# Substitutions at the interface of a nanobody and a bacterial endonuclease

The surface that the nanobody covered on its target, a bacterial endonuclease, comprised the face of a helix, the neighbouring strands and the C-terminal tail. In the starting model, CDR1 lay against the helix and one strand, CDR2 reached from the strands to the base of the tail, and CDR3 touched all three regions, sharing the tail with several framework residues.

Target sequence: MTWHLYILRCCDGSLYTGIARDLQRRLHEHNHGARGARYTRSRRPVCLAYSERFESHGEALRREHQVKRMRREQKLALIRNPGLG

Starting nanobody: QVQLVESGGGLVQAGGSLRLSCAASGRDFEYYFMAWFRQAPGKEREFVAAVASDGITQYADSVKGRFTISRDNAKNTVFLQMNSLKPEDTAVYYCAASLRGFRFSPNDPEDYWGQGTQVTVSS

The two are predicted to dock like this:
Amino acid sequence: MTWHLYILRCCDGSLYTGIARDLQRRLHEHNHGARGARYTRSRRPVCLAYSERFESHGEALRREHQVKRMRREQKLALIRNPGLG
Amino acid sequence: QVQLVESGGGLVQAGGSLRLSCAASGRDFEYYFMAWFRQAPGKEREFVAAVASDGITQYADSVKGRFTISRDNAKNTVFLQMNSLKPEDTAVYYCAASLRGFRFSPNDPEDYWGQGTQVTVSS
Repeated sequence: MTWHLYILRCCDGSLYTGIARDLQRRLHEHNHGARGARYTRSRRPVCLAYSERFESHGEALRREHQVKRMRREQKLALIRNPGLG
Repeated sequence: QVQLVESGGGLVQAGGSLRLSCAASGRDFEYYFMAWFRQAPGKEREFVAAVASDGITQYADSVKGRFTISRDNAKNTVFLQMNSLKPEDTAVYYCAASLRGFRFSPNDPEDYWGQGTQVTVSS
């Protein structure tokens, strides 16, 4: 079962980290209606900056905790690493 | 879910210009990171340029200042304007789409790739 760790870039330039099974549906929720997170609702529009896939919820949760502890520059390094892979 | 078709390749003399287009079909184009990669015979496929859903771009060092990536979300299209072309730019150019950010893989089932368009730069 696929789970996604994702990072959003908010309108104020801040970065939001979350997890979801259906990434595209979750992105829509962050930008529309009342089902988004409180943090992102006040900072719309938000855009996808990064994601990773995992085979399980537990793996995604562990990664979410790791990413939330990162400093902004570390998160930006994940986001800015273009290439194959 | 997403199909990508490249066009605009061809033969051009060194110093010339070409504009590549990539037409995307499928829903939610505006959520995708879009990129151009290229592959010369006998070499690995290499990153050329990418554009995020919000318009932020990245370029390989070898093309900075000469190539410009852009996107038109209303038309589900990505472009690569290639100026000051050199013989070493000769390759098949591939369009790619991903939700994983600026990383694109031919082996990831949720990353999508076009068939490629040939660019040949003669000296």

All structures and outcomes came from computation, and none was measured experimentally. Residues are numbered sequentially along each chain rather than by an antibody scheme, and belong to the nanobody unless assigned to the target. Each variant was compared with its parent, the best design at that point.

## The helix face and the tip of the tail

The first substitution, Y32H, replaced a CDR1 tyrosine that only grazed target Q24. In the modelled complex, the variant bound less favorably than the parent and was set aside. The histidine made equally little contact, but D28 lost its hydrogen bond to target Q24 and F47 its packing on target G83, while E110 gained a hydrogen bond to target H4. The cost therefore seemed indirect, perhaps reflecting a role for the tyrosine in supporting the loop.

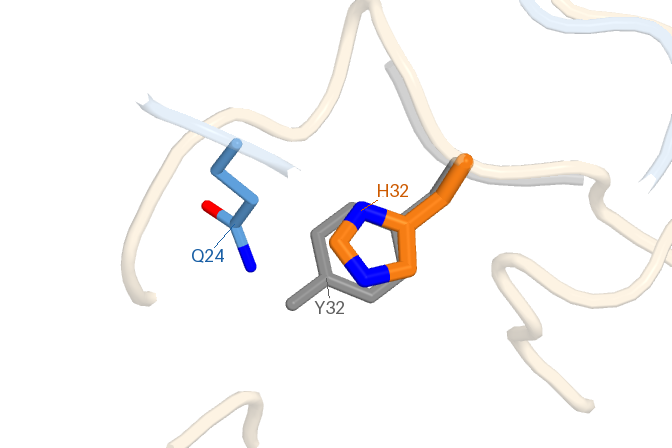
Y32H beside target Q24, with the old side chain in gray, the new one in orange and the target in blue. Here and below, any dashes link polar atoms that lie close in one sampled model; the text follows the consensus of the predictions, so the two can differ.

R100V removed a CDR3 arginine that hydrogen-bonded to the backbone of target G85 but lay near another positive charge, target R53. Predicted affinity was severely compromised, and the starting design was kept. The variant could not be placed reliably on the target. Any relief of repulsion was apparently outweighed by the loss of a long, polar side chain.

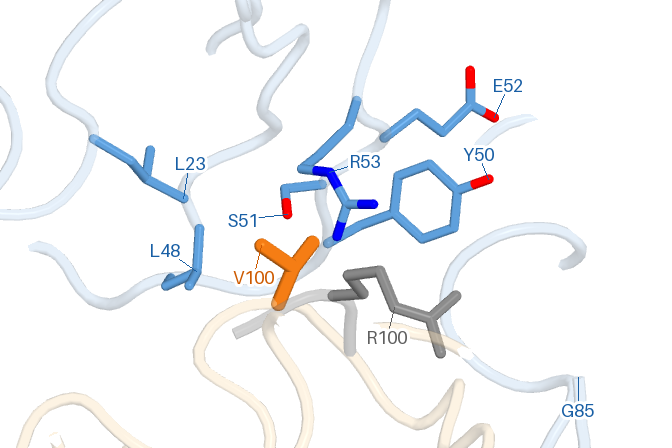
R100V laid onto the parent's pose, with target Y50, S51, R53 and G85.

D28P altered a CDR1 aspartate that formed a hydrogen bond with target Q24. The predicted consequence was enhanced binding, and this variant became the parent. Proline scarcely reached target Q24, so the contacts did not explain the gain. Removing the negative charge or restricting the loop's flexibility may have helped.

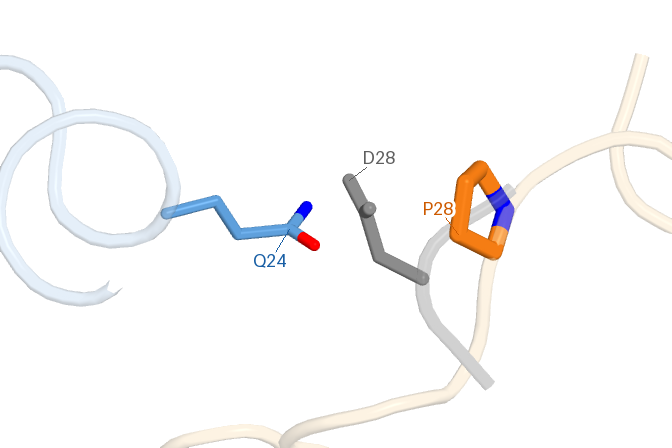
D28P next to target Q24.

## The CDR2 edge and the adjoining tail

S53G and Q58E were introduced together in CDR2, where the serine had brushed target C47 and L48 and the glutamine had rested against target R80 and P82. The pair was predicted to make the nanobody stickier toward the target, and both were carried forward. G53 made no stable contact, whereas E58 kept the packing and added a salt bridge to target R80. The T57 backbone also gained a hydrogen bond to that arginine, while R103 lost one to the backbone of target P82. Charge complementarity was a plausible cause, but neither substitution was tested alone.

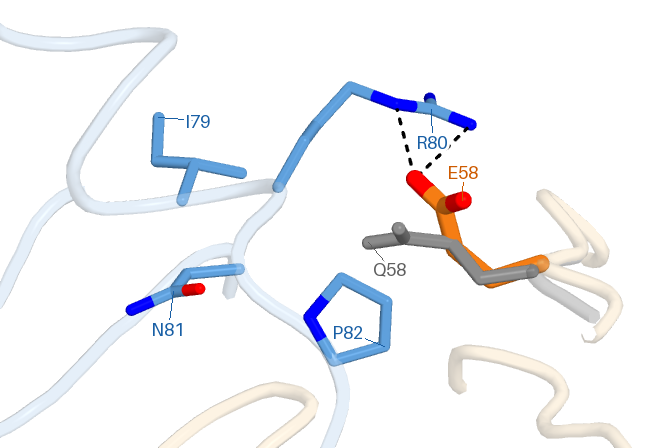
Q58E with target I79, R80, N81 and P82.

P106E replaced a CDR3 proline in marginal contact with target L84. It made no appreciable difference to computed binding and was not adopted. The glutamate remained just as peripheral, although R103 lost its hydrogen bond to the backbone of target N81. A side chain so little engaged could probably leave its charge in solvent.

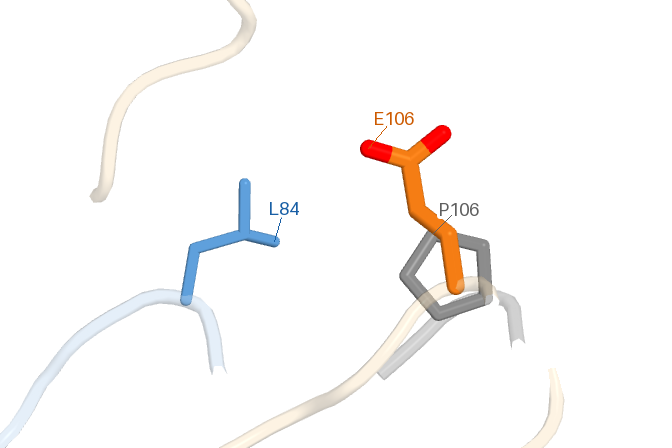
P106E beside target L84.

F102S removed a CDR3 ring that lay against target P82, at a residue whose backbone hydrogen-bonded to that of target G83. With this substitution, predicted binding weakened sharply, and the parent was retained. No dependable model of the complex emerged. Since serine can form the same backbone bond, the result suggested that the ring was needed to seat the loop against the tail.

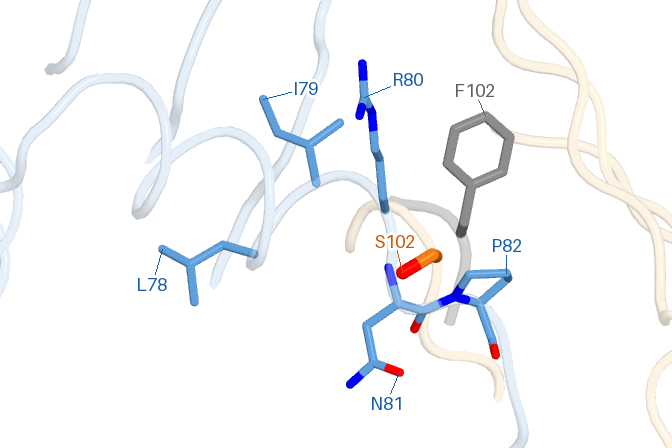
F102S near target residues L78 to P82.

I56R changed a CDR2 isoleucine that packed against target R9. In the modelled complex, the variant bound less favorably than the parent and was discarded. The arginine preserved the packing but brought two positive charges together. D54 lost its salt bridge to target R9, and T57 its backbone hydrogen bond to target R80, consistent with repulsion disturbing this basic patch.

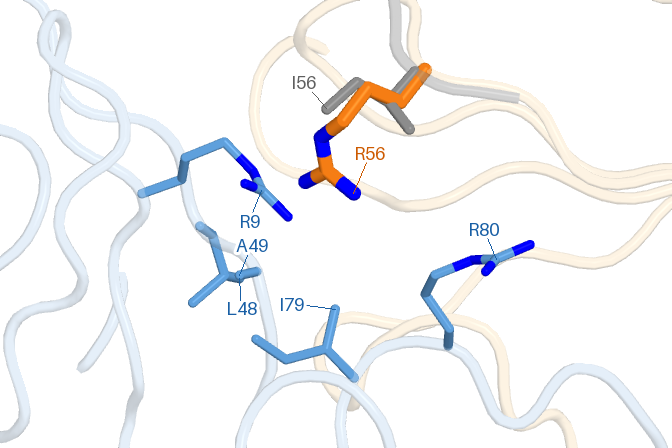
I56R with target R9, L48, A49, I79 and R80.

F102R and S105N together replaced the ring on target P82 and a serine lying against target G85. Predicted affinity was greatly reduced, and neither was kept. The position of the bound nanobody was too uncertain for contacts to be assigned. Loss of the ring was a likely contributor, given F102S, although the effect of S105N could not be separated.

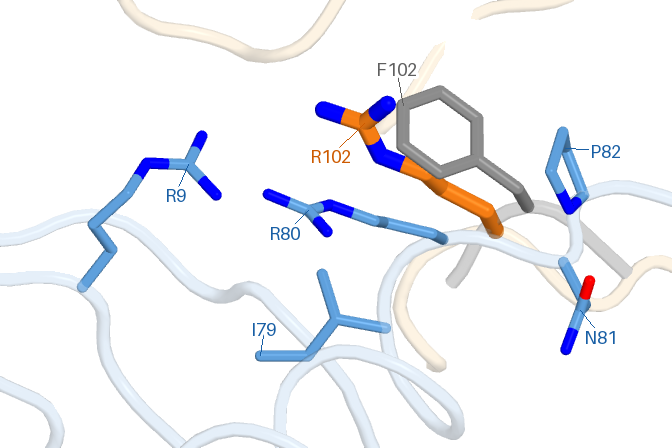
F102R near target R9 and I79 to P82.

## CDR1 against the helix

Y31R exchanged a tyrosine that, in this parent, packed against target L27 and hydrogen-bonded to target N31. What followed was a large predicted impairment, and the tyrosine stayed. The arginine hydrogen-bonded to both the side chain and backbone of target Q24 and packed against target L27 and H28, while R100 lost its backbone pairing with target S51. The new polar contacts apparently did not compensate for losing the ring, partly burying a charge or disturbing CDR3.

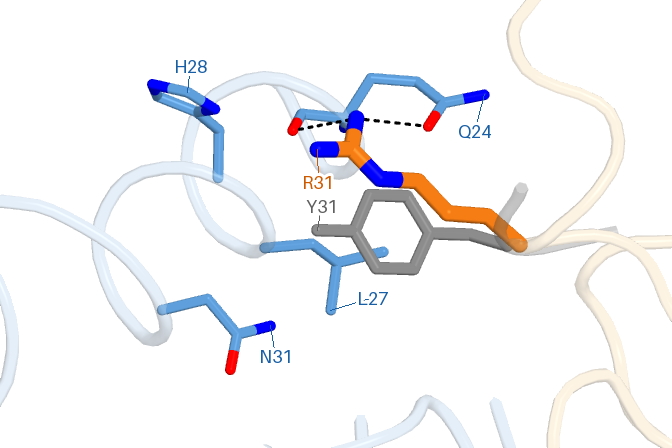
Y31R against target Q24, L27, H28 and N31.

P28N replaced the proline introduced earlier, which only skimmed target Q24. The nanobody was predicted to hold the target more tightly, and the variant became the parent. N28 hydrogen-bonded to target Q24, which also gained a hydrogen bond from Y32 and packing from Y31. In exchange, Y31 lost its bond to target N31, and T57 and E58 lost their contacts with target R80. Asparagine probably suited this site because it offered aspartate's hydrogen bonding while, like proline, carrying no charge.

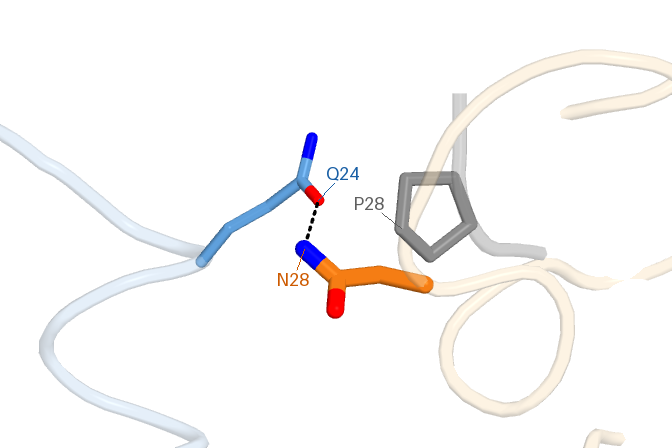
P28N next to target Q24.

## The tail and its flanking arginines

F102W enlarged the ring that sat on target P82, beside the backbone bond to target G83. It hurt predicted binding substantially and was rejected. Tryptophan kept both interactions and extended to target I79 and R80, but R103 no longer packed against target N81, nor P106 against target L84. Taken with the serine and arginine variants, this suggested a site fitted to phenylalanine, where a larger ring displaced its neighbours.

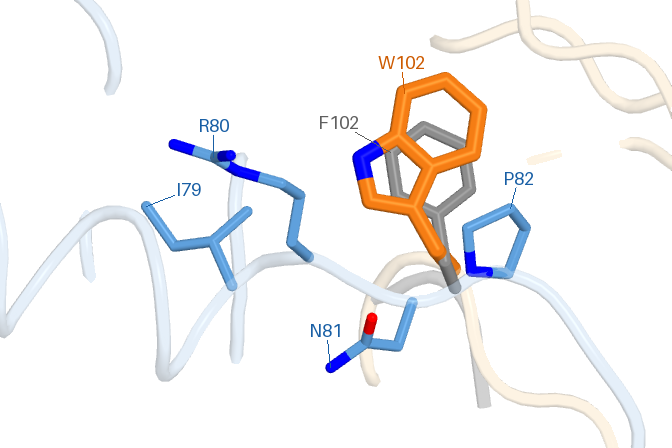
F102W with target I79, R80, N81 and P82.

E58K reversed the charge of a CDR2 residue that by now packed only against target P82. With lysine there, modelled binding weakened greatly, so the glutamate remained. K58 touched target R80 and P82, placing its charge near the arginine's, and R103 lost its hold on target N81 and G83. Charge at position 58 thus appeared to matter even though the parent no longer showed a salt bridge there.

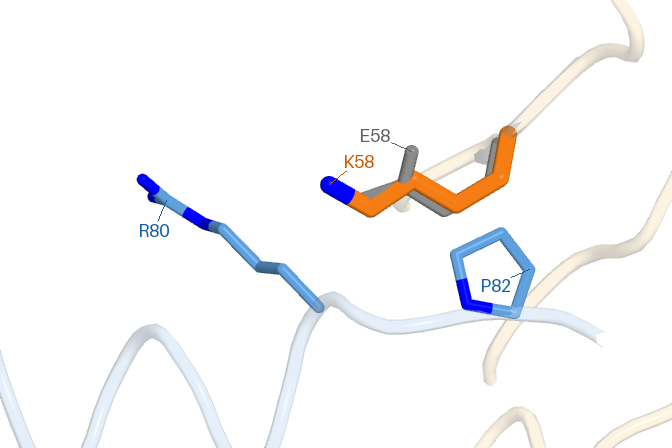
E58K beside target R80 and P82.

F104I and D108A were combined in CDR3. The F104 backbone had hydrogen-bonded to the backbones of target G83 and G85, and D108 had formed a salt bridge with target R53. The modelled variant bound far less favorably than the parent and was dropped. I104 merely grazed the tail, and A108 had no persistent contact. R103 gained contacts with target Y50 and S51, while F37, L99 and R100 lost theirs with target L84, L23 and G85, respectively. The loop seemed to have shifted, through either substitution or both.

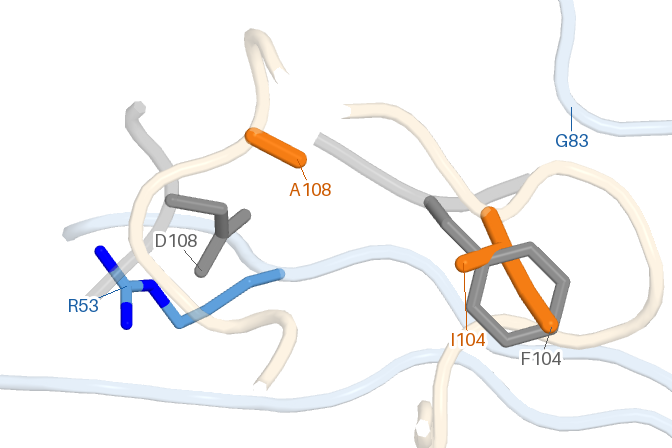
F104I and D108A with target R53 and G83.

D54R and R103S altered two loops at once. D54 had paired with target R9 and touched target C47, while R103 had packed along the tail and hydrogen-bonded to the backbones of target N81 and L84. Expected affinity was severely compromised, and the parent stood. No trustworthy bound arrangement was obtained. Repulsion from target R9 and a looser grip on the tail were both plausible causes.

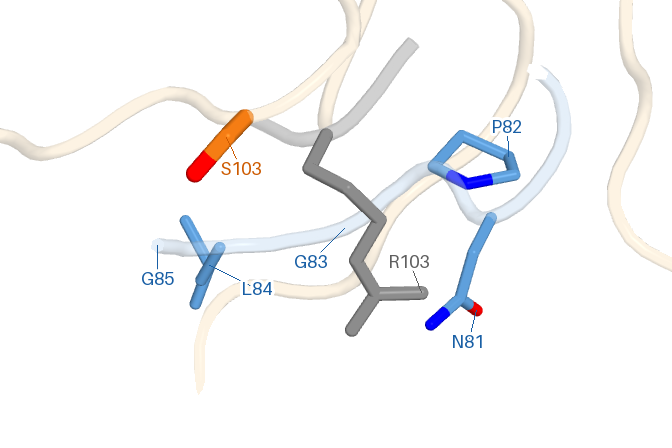
R103S along target residues N81 to G85.

## Aromatic contacts on the helix and strands

Y31F removed the hydroxyl from a tyrosine now resting against target Q24 and L27. No net effect on binding was predicted, and the parent was kept. Phenylalanine preserved both contacts and also reached target H28. Set beside Y31R, this implied that the ring mattered more than its hydroxyl.

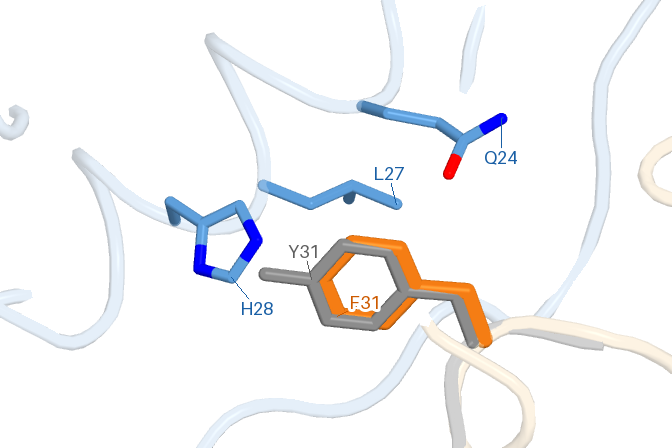
Y31F against target Q24, L27 and H28.

F33W and R100Y replaced a CDR1 ring lying on target L48 and A49 and the arginine that hydrogen-bonded to the backbones of target S51 and G85. The pair left the nanobody far less sticky in the predictions and was not retained. Its placement on the target was unresolved. Crowding by tryptophan was possible, as was a need for arginine already suggested by R100V, but the two could not be distinguished.

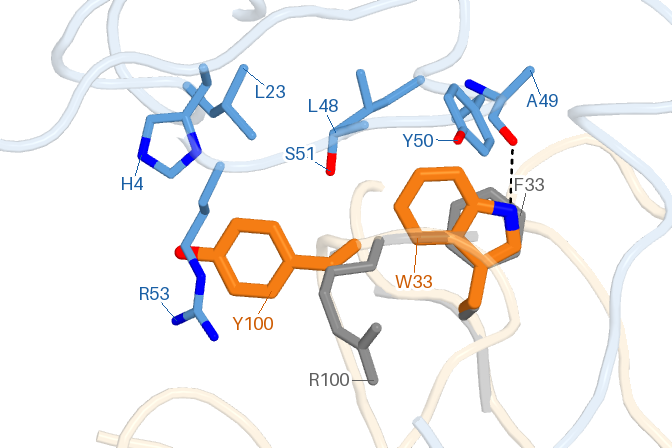
R100Y and F33W with target L48, A49, Y50, S51 and R53.

## The interface as a whole

The best design was the variant produced by P28N. It differed from the start by D28N, S53G and Q58E and was predicted to bind far more favorably, with a confidently modelled interface.

Final nanobody: QVQLVESGGGLVQAGGSLRLSCAASGRNFEYYFMAWFRQAPGKEREFVAAVAGDGITEYADSVKGRFTISRDNAKNTVFLQMNSLKPEDTAVYYCAASLRGFRFSPNDPEDYWGQGTQVTVSS

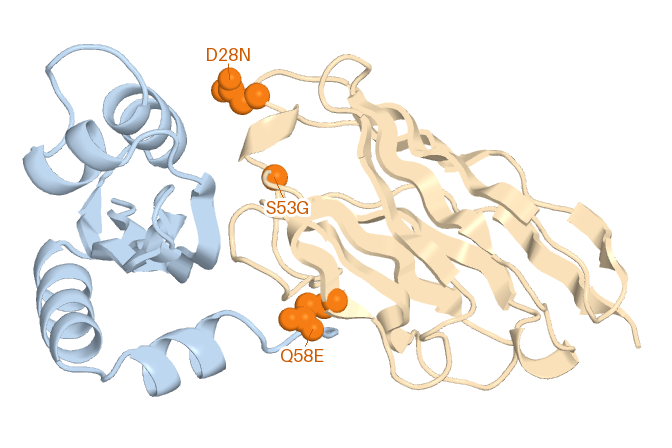
The final complex, with the target in pale blue, the nanobody in pale orange and the side chains that differ from the start as orange spheres.

On the helix, the predictions favored a neutral hydrogen-bonding residue at position 28 facing target Q24, an aromatic ring at 31 against target L27, and tyrosine over histidine at 32. Near target R9 and R80, they favored an acidic CDR2, with glutamate at 58, a nonpolar residue at 56 and, on less direct evidence, aspartate at 54. Every variant that added a positive side chain there fared worse.

Along the tail, the models relied heavily on hydrogen bonds to the target's backbone and favored arginine at 100 and phenylalanine at 102. R103, F104, S105, the acidic D108 opposite target R53, and F33 on the strand also appeared worth preserving, though each was changed only in a pair. L99, E110 and the framework residues F37, R45, F47 and W113 completed the interface but were never varied. Overall, the predictions favored keeping the CDR3 grip on the tail intact while avoiding positive charge in CDR2, arginine at 31, and either a smaller or a bulkier side chain at 102.